# Side-chain substitutions in a minibinder against an FHA domain-containing protein

The target is an FHA domain-containing protein from Pseudomonadota.

Target sequence: MASLSQLVDSVVVTTFEVDKPEVRVGRRADNDIRIDEISVSGHHALIECVANAYLEGTVDYYITDRSSTNGTFVNDLRISDRQRLNSGDRVRIGWNEFRFVDEDESAMEKTAYILD

Starting binder sequence: NDDDEEEIEEILQFVREMIQTLKDEKRDLIDEILILQKLLSKEGPSPEVAPIIIAMKIVLQIMRAIIRALLPILEEIEEELEEEIFRRREEEEQ

Modelled complex:
Amino acid sequence: MASLSQLVDSVVVTTFEVDKPEVRVGRRADNDIRIDEISVSGHHALIECVANAYLEGTVDYYITDRSSTNGTFVNDLRISDRQRLNSGDRVRIGWNEFRFVDEDESAMEKTAYILD
Amino acid sequence: NDDDEEEIEEILQFVREMIQTLKDEKRDLIDEILILQKLLSKEGPSPEVAPIIIAMKIVLQIMRAIIRALLPILEEIEEELEEEIFRRREEEEQ
């Protein structure tokens, strides 16, 4: 399961589930994650959930900027192409900050470490 | 001066890019390790092939460990650069 948690002064104020193959992010009401704030474009970004071809039950997450006015940033880097989202990544959409969490990634990392 | 701050900002950008690249590579390594373990499980590969897969997995584990050690170091450098930029901007406001 994955989520995008909105942060204000490093405190989580809202959490959105990332539970569809495509999760649309923007100011307009037809987005799956609506951020009703002036710095956010109507159709700002897209999060994709892609099933891993080799590891059954594993989902990979990507984010793309949809030609937004103020940009989409991952870990303070403005993205220009499709960018992979890893658990713990900071995502900024306009002036709005989020933390991306992929609960399965932590479990996968523990399993890989044990199999040393 | 302004040129020095701009150079620090460029270095910060480069460090951020390195951190992101290593995070993406670490995730790829985790996936590859798990794929190799699935190939070894159940009846597994032949006696001739199994040692090769085990050796590949060991190499990937070493690479993952190196990345896990490097990331905190780079993240501390990122933070120090951010603090230096902040200090310079405060001095300019006085």

All structures here are modeled, and every statement about binding is a prediction drawn from those models rather than a measurement.

## Contacts along both binder helices

The first candidate changes R to Q at position 68, in the binder's second helix, where the arginine forms a salt bridge with target E109. Predicted binding moves in neither direction, and the starting design remains the current lead. Q68 only grazes E109, and binder Q61 loses its hydrogen bond to target D116. The salt bridge from position 68 appears dispensable, perhaps because binder K26 also pairs with E109.

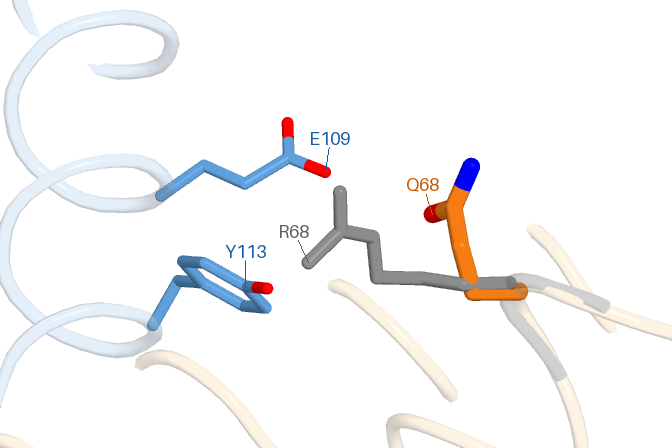
R to Q at binder position 68 beside target E109 and Y113, with the old side chain gray, the new one orange and target residues blue. Throughout, dashed lines are the polar contacts of just the one model drawn; some don't hold up in repeat predictions, and the text doesn't count them.

The next candidate alters the first helix: D to E at position 24, I to Q at position 30 and I to T at position 35. D24 hydrogen-bonds to target Q83 and N86, I30 rests against target M108 and E109, and I35 lies on target Y54 and L55. The predicted verdict is a severely impaired binder, and it is set aside. The model finds no reliable placement for it. Putting polar side chains into two hydrophobic contacts is a plausible cause, although the longer acid at position 24 may share the blame.

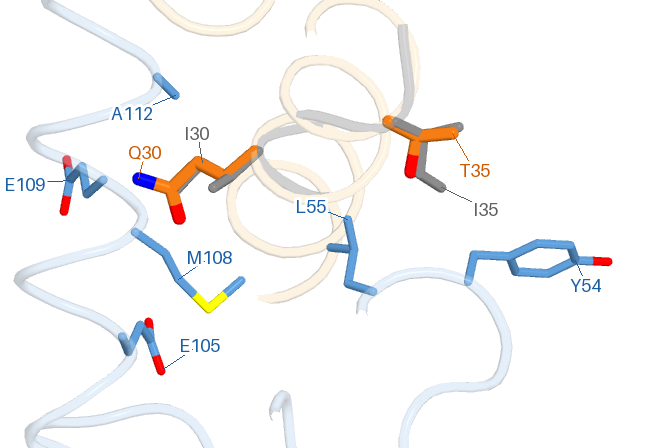
I to Q at position 30 and I to T at position 35, laid onto the earlier design's pose near target Y54, L55, M108 and E109.

Another candidate pairs K to V at position 23 with Q to H at position 37, both in the first helix. K23 forms a salt bridge with target D89, and Q37 leans on target L115. After these substitutions, the binder is expected to hold the target more loosely than the current lead does, and neither is kept. Its position on the target is uncertain. Valine cannot pair with D89, which may explain the decline, but the histidine's effect cannot be separated out.

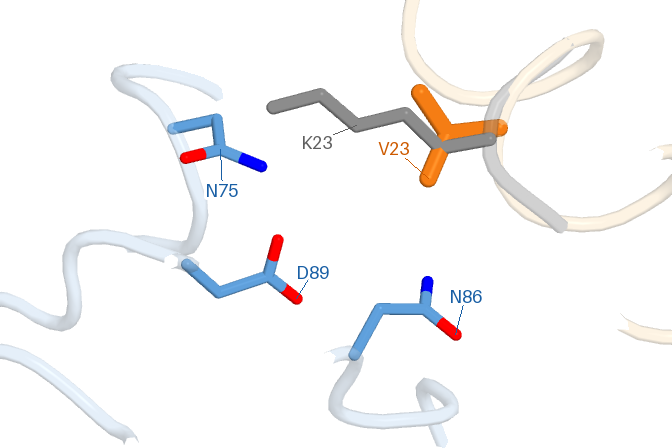
K to V at position 23, with target N75, N86 and D89.

In the second helix, a candidate changes R to L at position 64. The arginine lies against target Y113 and forms a salt bridge with target D116. Following this substitution, the complex shows improved predicted binding, and the candidate becomes the current lead.

L64 keeps the contact with Y113 and adds a backbone hydrogen bond to it. Binder K57 now pairs with D116, and binder R68 hydrogen-bonds to Y113, while binder Q37 leaves L115 and binder Q61 leaves D116. Leucine probably suits the aromatic ring well, offering a compact nonpolar surface while a lysine takes over the charge pairing.

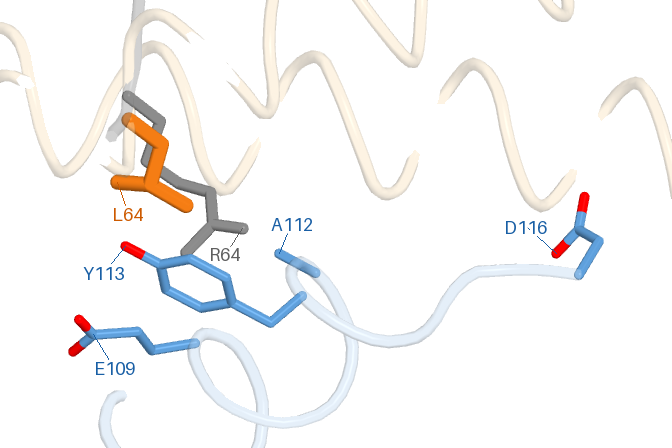
R to L at position 64, with target E109, A112, Y113 and D116.

## The target's D76–L77 loop and E109

The next candidate changes R to V at position 16, in the first helix. R16 touches target D76 and L77 and forms a salt bridge with D76. The substitution is predicted to be affinity-neutral and is not adopted. Valine still touches both residues, and binder K23 gains a hydrogen bond to target N75, though some other contacts lapse, including the salt bridge from binder R27 to target D102. Covering this loop may matter more than pairing with its charge.

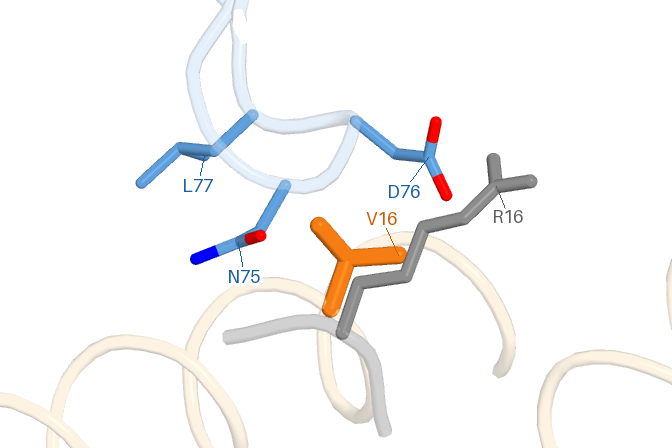
R to V at position 16, with target N75, D76 and L77.

One residue along, a candidate changes E to Q at position 17, where the glutamate rests against target L77. The computed effect on binding is negligible, so the current lead stays. Q17 makes only faint contact with L77. A leucine offers no partner for a charge, which probably explains why acid and amide serve about equally.

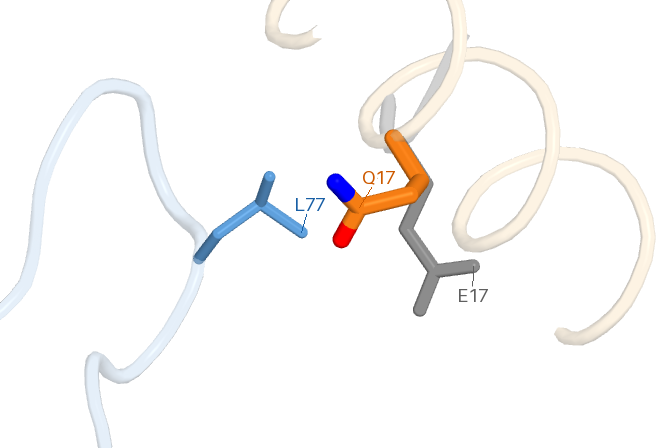
E to Q at position 17, with target L77.

Farther down the first helix comes K to N at position 26. The lysine forms a salt bridge with target E109. This variant is judged a much poorer binder in the prediction and is dropped. It has no dependable modeled arrangement on the target. Asparagine is short, uncharged and less favorable in a helix, so it probably cannot replace the lysine's reach to E109. Of the binder's two partners for that glutamate, K26 seems to matter much more than R68.

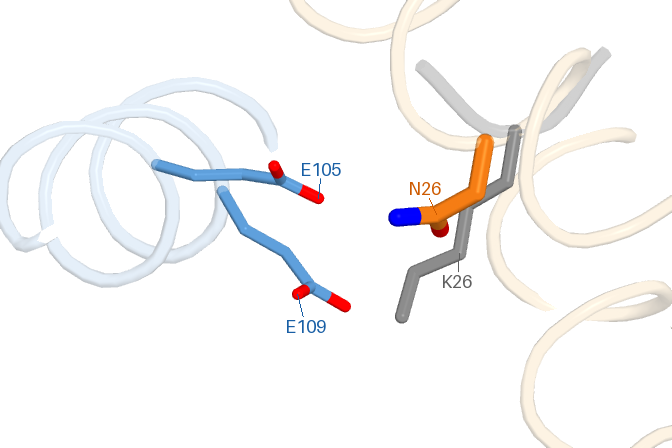
K to N at position 26, laid onto the earlier design's pose beside target E105 and E109.

A further candidate changes E to W at position 82, in the second helix, where the glutamate sits near the similarly negative target D76. The binder is expected to hold on about as tightly as the current lead, which is retained. The tryptophan finds no lasting partner on the target, and the R16 salt bridge to target D76 and the L64 backbone hydrogen bond to target Y113 both disappear. Any repulsion from E82 seems too mild for its removal to pay off.

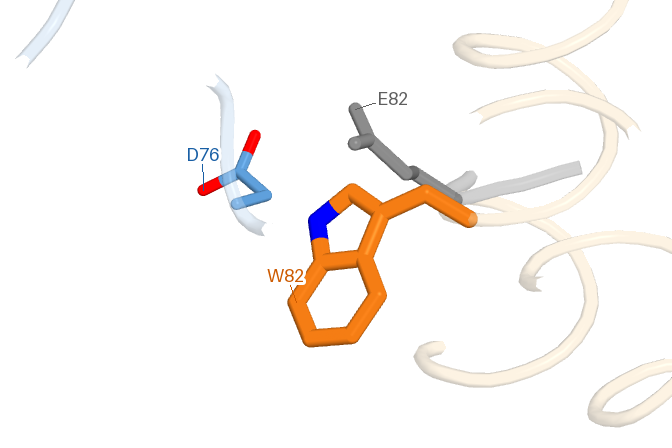
E to W at position 82, with target D76.

## The target's acidic groups and C-terminal segment

The next candidate changes Q to E at position 61, in the second helix. The glutamine hydrogen-bonds to the backbone of target A112. The complex shows sharply impaired predicted binding, and the substitution is rejected.

E61 only brushes target A112 and L115. The salt bridge from binder D31 to target R84 is lost, as is the L64 backbone hydrogen bond. Glutamine can donate a hydrogen bond to a backbone carbonyl, whereas charged glutamate cannot, and the new charge lies near target D116. These differences likely explain why a side chain of nearly the same shape fares so badly.

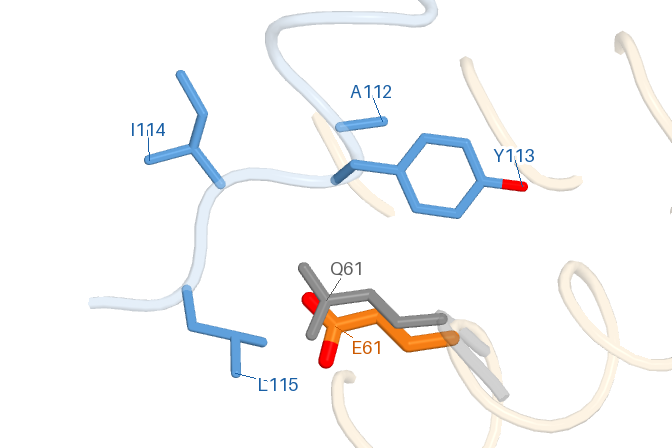
Q to E at position 61, with target A112, Y113, I114 and L115.

Another candidate combines R to Q at position 27, K to D at position 57 and E to S at position 82. R27, in the first helix, forms salt bridges with target D60, D102 and E105, and lies against target M108 and R84 despite the latter's positive charge. K57 pairs with target D116, and E82 is near target D76. Together the substitutions are predicted to be strongly affinity-reducing, and none is kept.

The model cannot settle on a binding geometry. Removing arginine from an acidic cluster is a likely cause, and D57 would also replace attraction to D116 with repulsion. Their separate contributions are unknown.

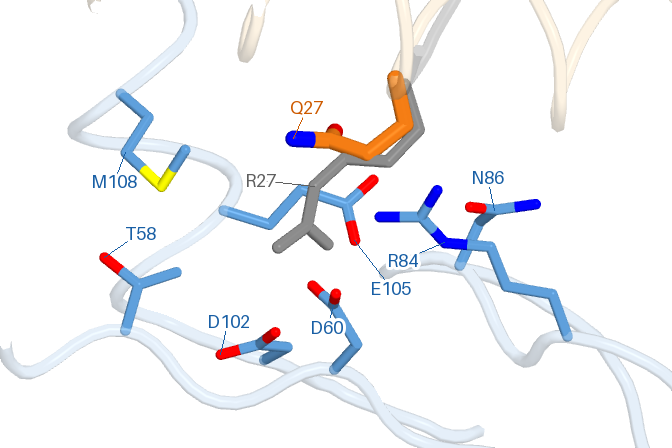
R to Q at position 27, with target D60, R84, D102, E105 and M108.

Within the second helix, a candidate makes R to K at position 68 and E to F at position 82. R68 now pairs with target E109 and both touches and hydrogen-bonds to target Y113, while E82 neighbors target D76. Predicted binding holds level, and the current lead is unchanged. Lysine preserves the salt bridge and the contact with Y113, though not the hydrogen bond, and F82 does not engage the target. Binder Q37 gains a hydrogen bond to the backbone of target T111. Both substituted positions appear tolerant.

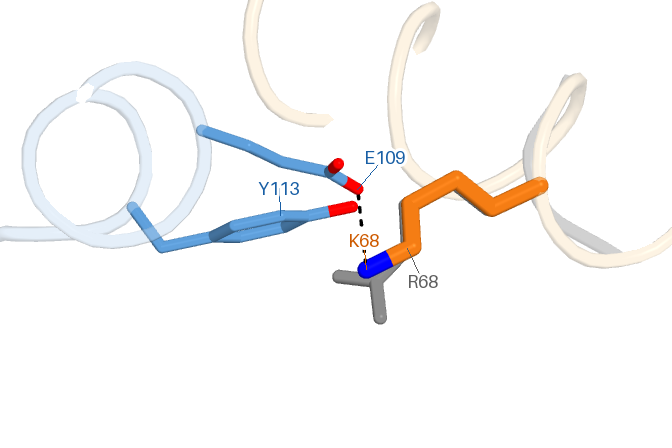
R to K at position 68, with target E109 and Y113.

Nearby, a candidate changes A to L at position 65, where the alanine scarcely reaches target Y113. The prediction is an equivalent binder, so alanine stays. L65 does settle against Y113, but binder L34 loses contact with target A112, R68 loses its salt bridge to target E109, and the L64 backbone hydrogen bond lapses. The added bulk seems to trade existing contacts for a new one.

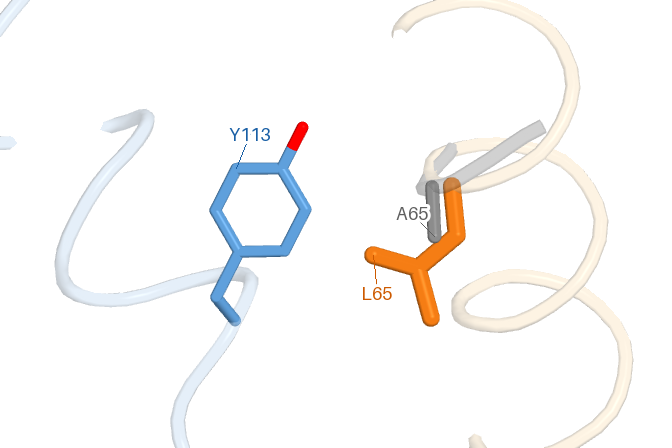
A to L at position 65, with target Y113.

## The first helix and its flanks

The next candidate makes D to N at position 24 and Q to L at position 37. D24 hydrogen-bonds to target Q83 and N86, and Q37 now just skims target D116. After these substitutions, the binder is expected to grip the target more tightly, and it becomes the current lead.

N24 keeps the hydrogen bond to N86, and L37 lightly touches target T111. The K57 salt bridge to target D116 disappears, along with the hydrogen bonds from L64 and R68 to target Y113, so the contacts do not explain the gain. Shedding a negative charge may help against this acidic target, as may leucine's preference for helices, but neither substitution is tested alone.

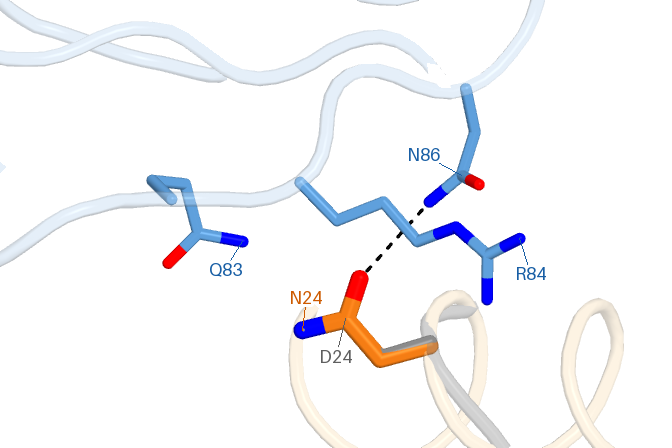
D to N at position 24, with target Q83, R84 and N86.

A further candidate combines Q to H at position 13, D to V at position 31 and I to V at position 35. Q13 is at the fringe of target L77. D31 touches target L55 and pairs with target R84, but also lies near the acidic target D60. I35 rests on target Y54 and L55. The complex shows improved predicted binding, and all three substitutions pass into the current lead.

H13 remains marginal to L77, and binder Q20 loses its contact with that residue. V31 lightly meets target N52, L55 and M108, while V35 preserves the contacts with Y54 and L55. Removing an acid from a partly hydrophobic site near D60 may outweigh the lost salt bridge, though the gain can be credited only to the set.

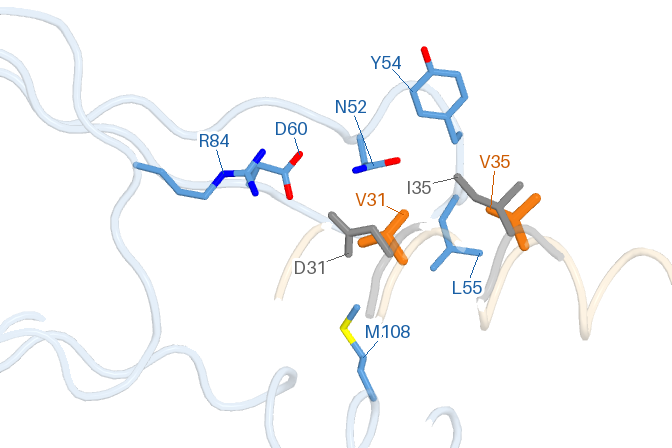
D to V at position 31 and I to V at position 35, with target N52, Y54, L55, D60, R84 and M108.

Another candidate changes E to K at position 5, early in the first helix, and E to P at position 43, in a loop. Neither glutamate has a persistent contact with the target. The pair is predicted to be affinity-neutral and is not carried forward. The new residues also stay clear of the target, which probably explains why even a charge reversal has little effect.

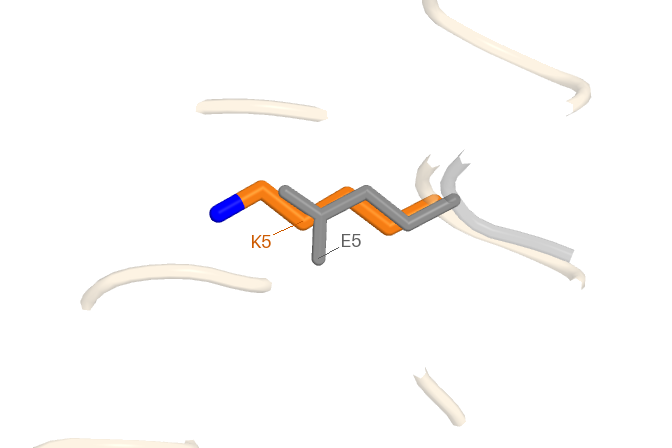
E to K at position 5, with no target residue close enough to be drawn.

Along the first helix, a candidate makes R to G at position 16, Q to D at position 20 and V to T at position 31. R16 lies on target D76 and L77 and pairs with D76, Q20 hydrogen-bonds to target N75, and V31 lightly meets target N52, L55 and M108. Predicted binding falls steeply, and the current lead stands.

G16 hardly reaches N75 and L77. D20 touches L77 and hydrogen-bonds to target Q83 in place of N75, T31 rests on L55, and binder E78 gains a salt bridge with target R90. Since valine is tolerated at position 16, losing the arginine's charge is unlikely to be the whole reason. Glycine leaves the loop uncovered and may weaken the helix, while D20 brings an acid toward target D89. No single cause is isolated.

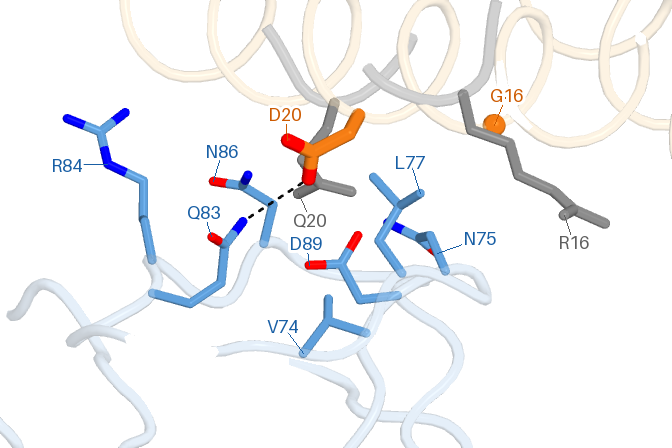
Q to D at position 20 and R to G at position 16, with target N75, L77, Q83, N86 and D89.

## What the target asks of a binder

The best design carries H13, N24, V31, V35, L37 and L64. It is predicted to bind far better than the starting design, and its interface is modeled with confidence.

Final binder sequence: NDDDEEEIEEILHFVREMIQTLKNEKRDLIVEILVLLKLLSKEGPSPEVAPIIIAMKIVLQIMLAIIRALLPILEEIEEELEEEIFRRREEEEQ

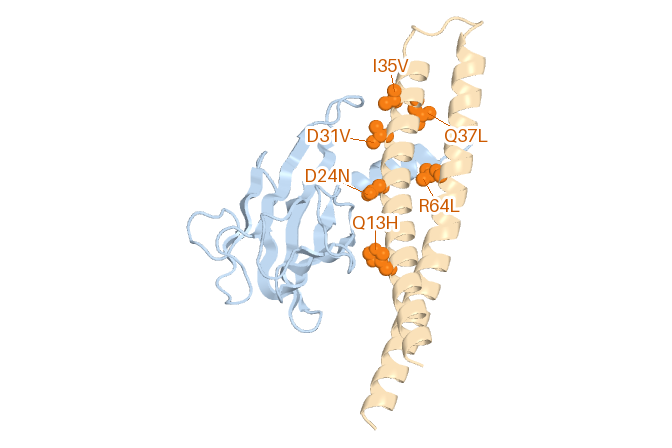
The whole final complex, with the target pale blue, the binder pale orange and the side chains that differ from the start as orange spheres.

The predictions favor long, positive side chains on the first helix, facing the target's acids. K26 pairs with target E109 and has the most direct support. R27, at target D60, D102 and E105, and K23, at target D89, are implicated only by combined substitutions. Binder D28 supplies the opposite pairing, with target R84.

They also favor a hydrophobic face, with binder I30, I33, L34 and V35 covering target Y54, L55, M108 and A112, and leucine at position 64 against target A112 and Y113. Neutral amides suit the hydrogen-bonding sites: Q61 at the backbone of target A112 and I114 and, less certainly, N24 at target N86 and Q20 at target N75. Positions 5, 17, 43, 65, 68 and 82 tolerate the substitutions tried, and position 16 accepts valine.

The predictions argue most clearly against an acid at position 61 or a short, neutral residue such as asparagine at position 26. On evidence from combinations, they also discourage removing the charge at 23 or 27, polar residues at 30, 31 and 35, glycine at 16, and acids at 20 or 57.